User: The target is the flagellar FliJ protein from Bacteriovoracales.

Target sequence: MKILVEVSLGELVDKISILRLKMERIKDATKVAAATKEEAVLVASLNSLNLAGIDAHLGALQAINGKLWQIEDDIRVQEKNRKFDDQFIELARSVYKVNDERFRAKDAVNQAYGSELEEVKSYEDYS

Starting minibinder: SEEEKVKEKFGKFARLFLKLFRLIHRNPYFGFDDEYFEIKKKLDDFLDKIEKAKSFEELDKYLEEALEFLEEAIKKFEKLNQ

Model: All structures here are predictions, and every effect on binding is inferred from their computed scores rather than measured.

User: What does E8L/F10Y/F13L/F30I do to the binder?

Model: It gives a poorer predicted binder than the start. In the first helix, Tyr10 keeps the old ring's contacts with the target's Phe84 and Phe88, but the smaller Leu13 only grazes Phe88, which may be the cost. Leu8 stays marginal, and in the loop Ile30 replaces binder Phe32 against target Phe103.

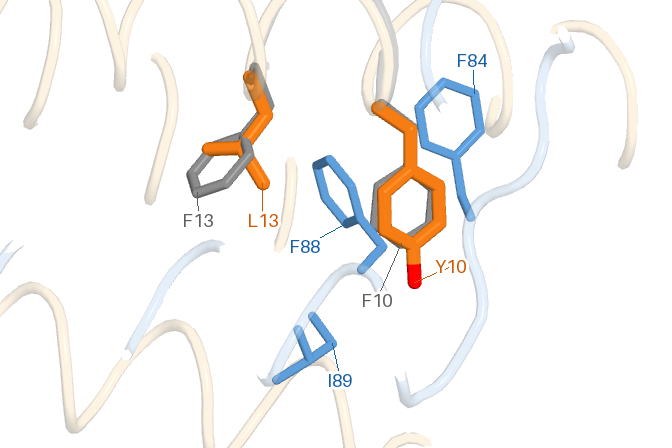
F10Y/F13L near target Phe84, Phe88 and Ile89, with old side chains gray, new ones orange and target residues blue. Dashes in these pictures mark polar contacts in a single prediction; a bond that most other predictions lack is treated as absent in the text.

User: And F17R/R22V?

Model: This candidate is far inferior by the score, with no reliable pose. Binder Phe17 rests on the target's Ala92, Val95 and Tyr96, a nonpolar patch probably ill suited to arginine's charge. Valine also cannot make Arg22's salt bridge to target Glu72.

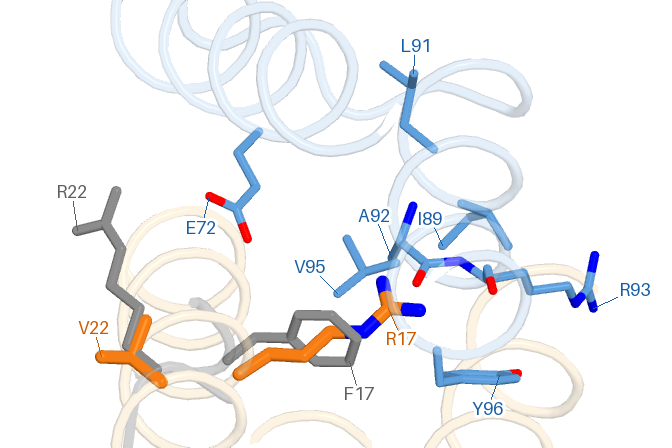
F17R/R22V laid onto the earlier design's pose, near target Glu72, Ala92, Val95 and Tyr96.

User: How about R22V/Y36D/E51Q/Q82F?

Model: It is a poorer predicted binder, so the start remains the current lead. The pose shifts and the bridge to target Glu72 goes. In the second helix, Asp36 loses tyrosine's hydrogen bond to target Asp100 and its packing on Phe103. Those losses may outweigh Gln51's hydrogen bond to target Arg93. Binder Phe82 makes no lasting contact.

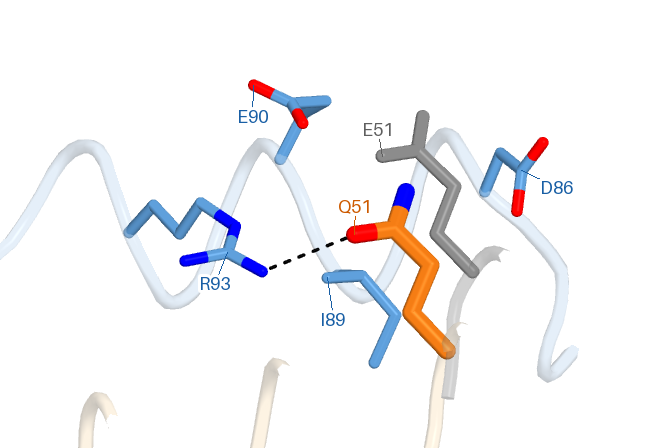
E51Q beside target Asp86, Ile89 and Arg93.

User: What happens with K7L/E8D/I50M/E51Q?

Model: The candidate is superior by the score and becomes the current lead with all four substitutions. Binder Glu51 bridges to target Arg93 but sits near the like-charged Asp86; neutral Gln51 hydrogen-bonds to both. Asp8 takes over binder Glu4's salt bridge to target Arg82, Leu7 keeps lysine's packing, and Met50 has no stable contact. Relieved repulsion may help, though no substitution is isolated.

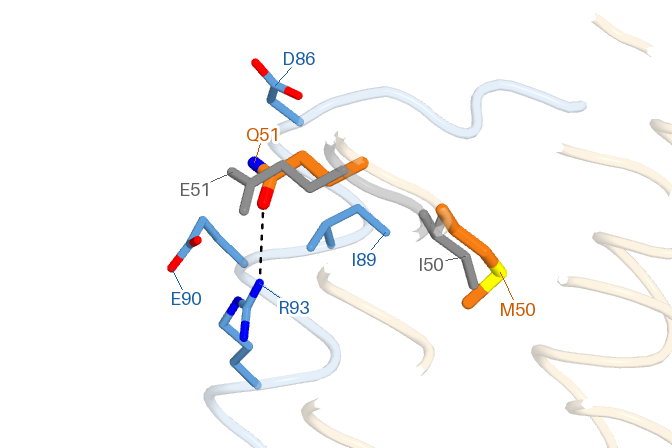
I50M/E51Q near target Asp86, Ile89 and Arg93.

User: What about D8W/F10R/F17Y/F21M?

Model: It is a much poorer predicted binder than the current lead. Trp8 gives up the bridge to target Arg82, and Arg10 leaves target Phe88. Tyr17 and Met21 both lose target Tyr96. New hydrogen bonds from Arg10 and Tyr17 to the target's backbone apparently cannot repay the lost aromatic packing.

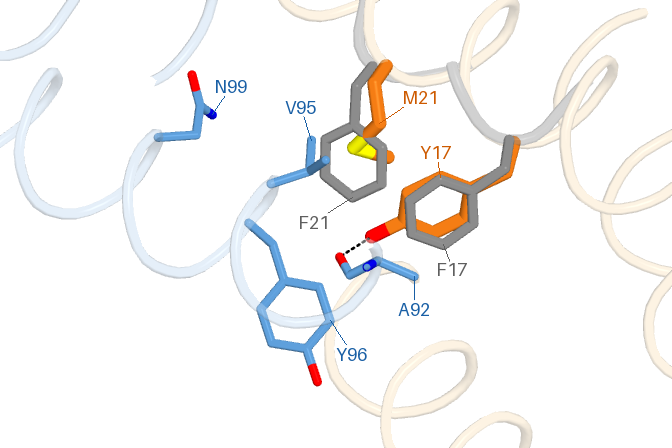
F17Y/F21M near target Ala92, Val95 and Tyr96.

User: And A14V/F21L?

Model: By the score, it is inferior. In the first helix, Val14 adds target Ile75 to alanine's contacts, but Leu21 holds only target Val95 and misses Tyr96. Methionine does the same, suggesting that spanning both takes a ring.

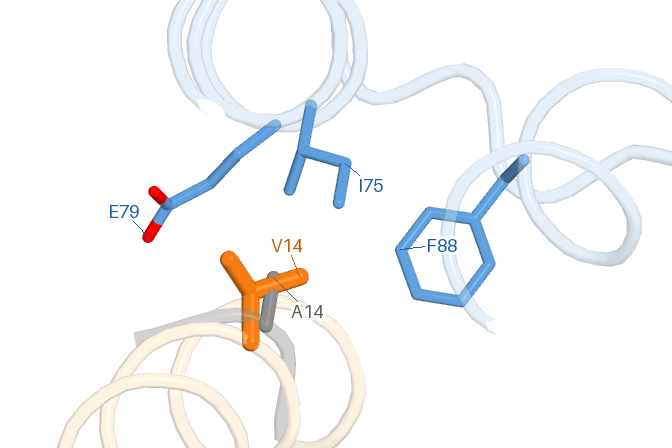
A14V beside target Ile75, Glu79 and Phe88.

User: How does L7Y/P28Y fare?

Model: It makes a poorer predicted binder. Tyr7 keeps target Phe84 but loses Arg82, and in the loop Tyr28 only brushes target Glu11, where proline sits snugly. The added bulk seems to buy no packing.

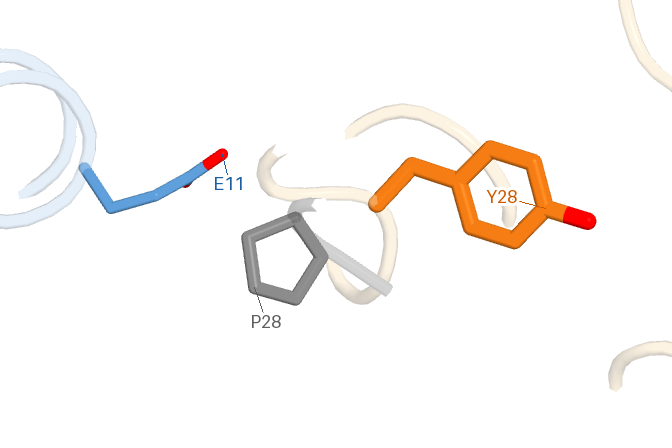
P28Y near target Glu11.

User: What does F32V/L47Y do?

Model: The result is far inferior by the score. Val32 in the loop no longer reaches target Phe103, and binder Tyr36 loses its hydrogen bond to target Asp100. In the second helix, Tyr47 meets the same target residues as leucine (Ile89, Ala92, Arg93 and Tyr96), though its ring may fit them less well.

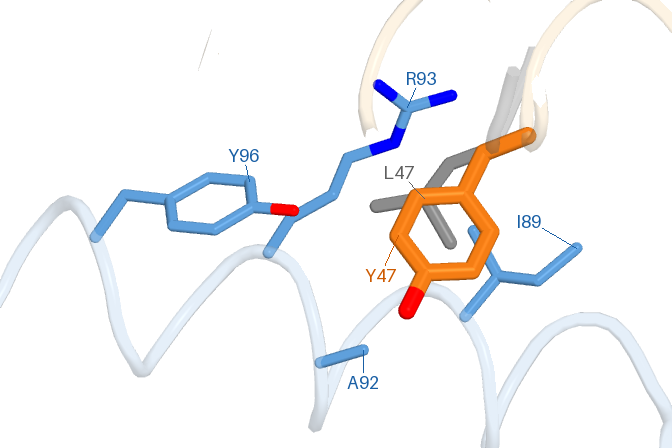
L47Y among target Ile89, Ala92, Arg93 and Tyr96.

User: And F17L/H25N?

Model: This is a better predicted binder, and the current lead now carries both substitutions. Leu17 retains only target Ala92, while binder Leu43 gains target Tyr96. Asn25 keeps histidine's hydrogen bonds to target Asn99 and Arg102 with less packing. Smaller side chains may let the helices settle, but the contacts alone do not explain the gain.

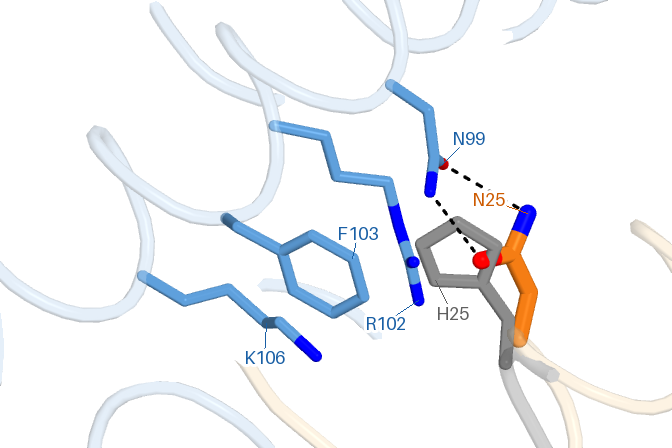
H25N near target Asn99, Arg102 and Phe103.

User: What about L20A/I39F?

Model: It is about level by the score, so the current lead stays. Neither position, one in each of the first two helices, holds onto the target before or after, which probably explains the tolerance.

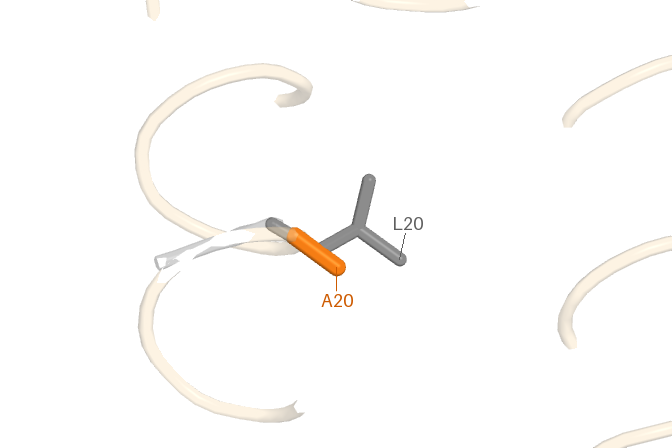
L20A, with no target residue close enough to be drawn.

User: How does L7M/G11A/A14R/F21E compare?

Model: A much poorer predicted binder results. Glu21 drops target Tyr96 and Asn99 and brings a negative charge near Glu72. Arg14 bridges to target Glu79 but approaches the positive Arg76, and binder Leu18 loses target Ile75 and Arg76. Met7 keeps its partners and Ala11 meets target Glu79, so the new charges are the likelier trouble.

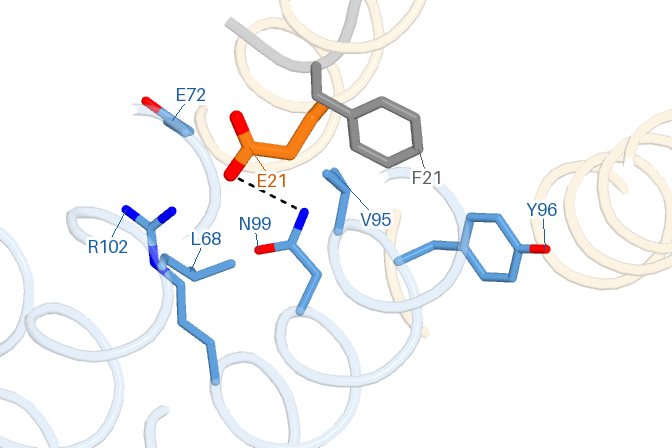
F21E near target Glu72, Val95, Tyr96 and Asn99.

User: And L7I/P28A/G31Y/K40M?

Model: It is inferior by the score. Ile7 and Ala28 keep their contacts, and Tyr31 in the loop gains target Asn99 and Phe103. However, Met40 in the second helix cannot make lysine's salt bridge to target Asp100, and binder Phe32 loses target Asp100 and Arg104. Leaving that acid less well partnered may be costly.

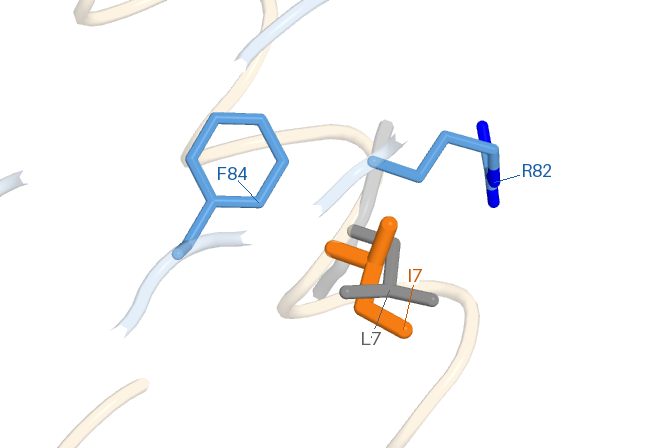
L7I beside target Arg82 and Phe84.

User: What comes of L18M/I24M?

Model: The candidate is a poorer predicted binder. In the first helix, Met18 keeps target Glu72 and Ile75 but loses Arg76, while Met24 stays marginal. Branched leucine may fill this spot better, although several binder contacts elsewhere also change.

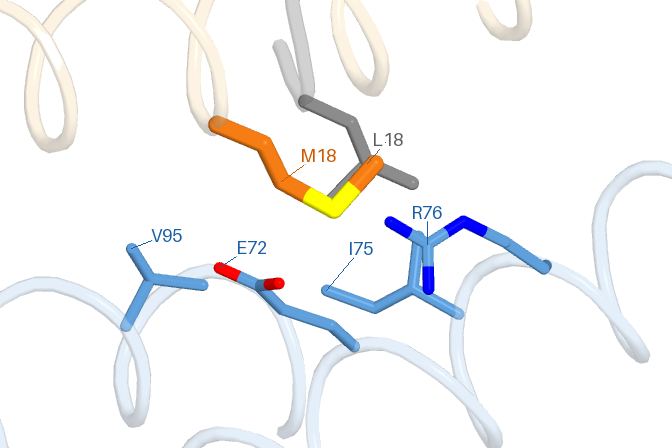
L18M near target Glu72, Ile75 and Arg76.

User: What about L7V/F32Y/L43Q/L47I?

Model: By the score, it is far inferior. Ile47 loses target Ile89 and Tyr96, perhaps because it branches too near the backbone to span them. Gln43 puts a polar group against Tyr96. Val7 keeps its partners, and Tyr32 gains hydrogen bonds to target Asp100 but loses Arg104.

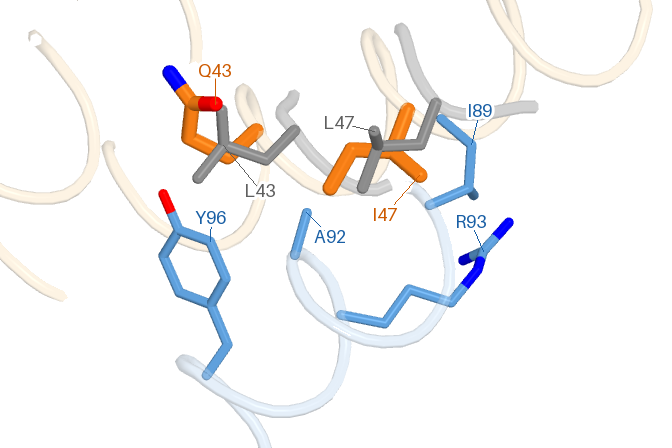
L43Q/L47I near target Ile89, Ala92, Arg93 and Tyr96.

User: And F10H/F13M?

Model: It yields a poorer predicted binder. His10 still meets target Phe84 and Phe88, and Met13 still meets Phe88, though binder Leu7 slips off Phe84. A polar ring and a flexible chain probably suit this aromatic patch less than two phenylalanines.

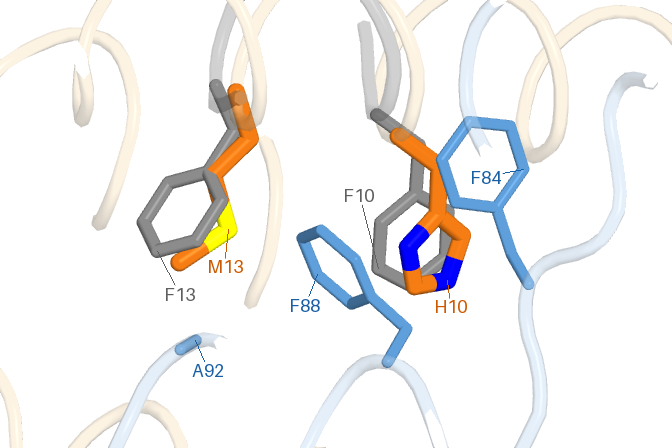
F10H/F13M near target Phe84 and Phe88.

User: How does R15H/P28G/F30V/K40Y do?

Model: This one is inferior by the score. His15 loses the salt bridge to target Glu79, and Tyr40 trades the one to Asp100 for packing on Lys97. In the loop, Gly28 and Val30 have no lasting target contact. Removing two charge pairs plausibly contributes.

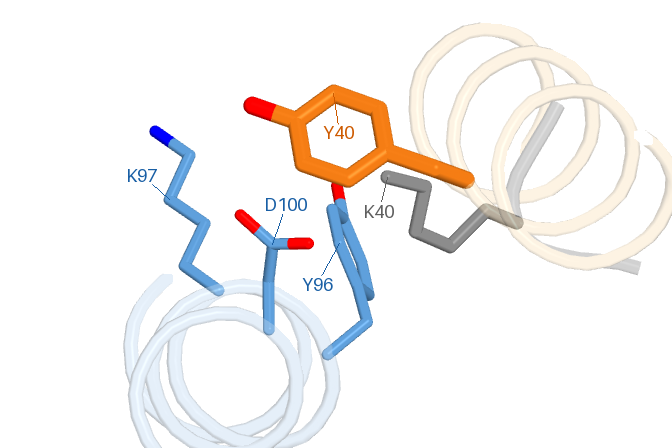
K40Y near target Tyr96, Lys97 and Asp100.

User: What happens with R15Y/L17W/N25L/Q51Y?

Model: It is a far poorer predicted binder, and no dependable pose emerges. It removes the side chains that pair with target Glu79, Asn99, Arg102 and Arg93, and tryptophan may be too large against target Ala92. Without a pose, these causes remain guesses.

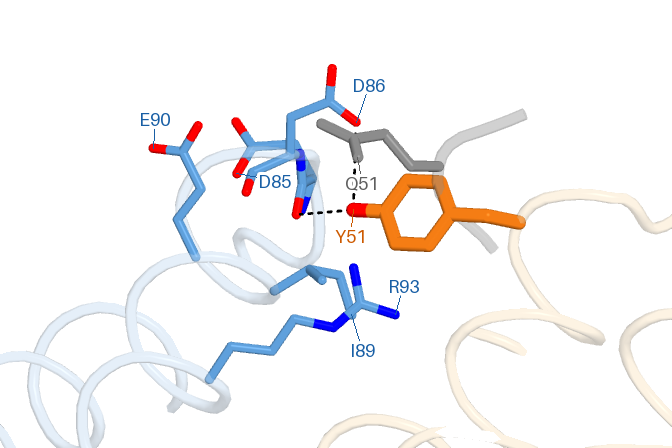
Q51Y near target Asp86, Ile89 and Arg93.

User: And V6I/L7K/L23V/Y62I?

Model: The score is essentially unchanged, and the current lead stays. Binder positions 6, 23 and 62 make no stable target contact. Lys7 lies against target Arg82 and Phe84 as leucine does, suggesting that its carbon chain serves about as well.

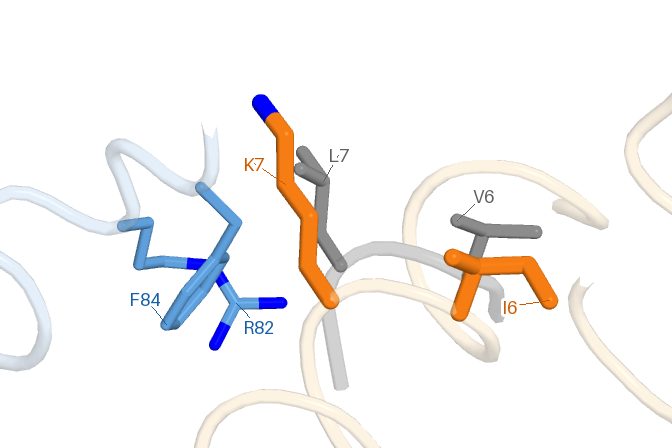
V6I/L7K near target Arg82 and Phe84.

User: What about F10Y/F13Y/N25Q/L47F?

Model: The candidate is far inferior by the score. Tyr10 keeps its contacts, but Tyr13 hardly reaches target Phe88, and the longer Gln25 loses the hydrogen bond to target Arg102. Phe47 retains leucine's partners, yet every candidate replacing Leu47 falls sharply, hinting that shape matters there.

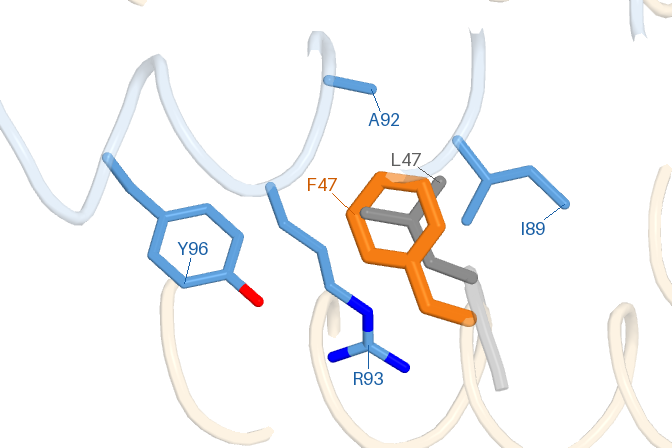
L47F among target Ile89, Ala92, Arg93 and Tyr96.

User: Which design is best overall?

Model: The one carrying K7L/E8D/F17L/H25N/I50M/E51Q, a better predicted binder than the start, with a confidently modelled interface.

Its sequence: SEEEKVLDKFGKFARLLLKLFRLINRNPYFGFDDEYFEIKKKLDDFLDKMQKAKSFEELDKYLEEALEFLEEAIKKFEKLNQ

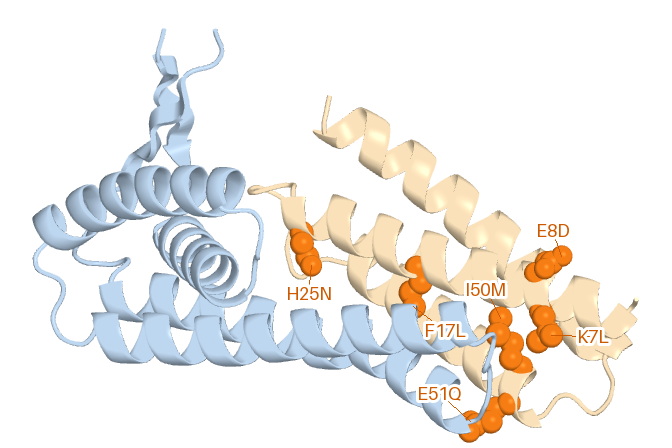
The whole final complex, with the target pale blue, the binder pale orange and side chains that differ from the start as orange spheres.

User: What does this target want from a binder?

Model: The predictions favor a nonpolar center ringed by matched polar groups, though substitutions come in sets and each position's role is inferred. The binder's Phe10 and Phe13 cover the target's Phe84 and Phe88, Phe21 spans Val95 and Tyr96, and Phe32 and Tyr36 meet Phe103. Leucine suits binder position 17 against target Ala92, 18 against Ile75 and Arg76, and 47 between Ile89 and Tyr96.

Around these, the predictions favor binder Arg15 and Lys40 opposite target Glu79 and Asp100, and acids at 8, 44 and 48 opposite target Arg82 and Arg93. Neutral amides suit binder position 25, by target Asn99 and Arg102, and 51, between Asp86 and Arg93.

They disfavor charges at binder positions 14, 17 and 21, losing the ring at 21, swapping Leu47 for a ring or isoleucine, and giving up the salt bridges to target Glu79 and Asp100. Positions away from the interface appear more forgiving.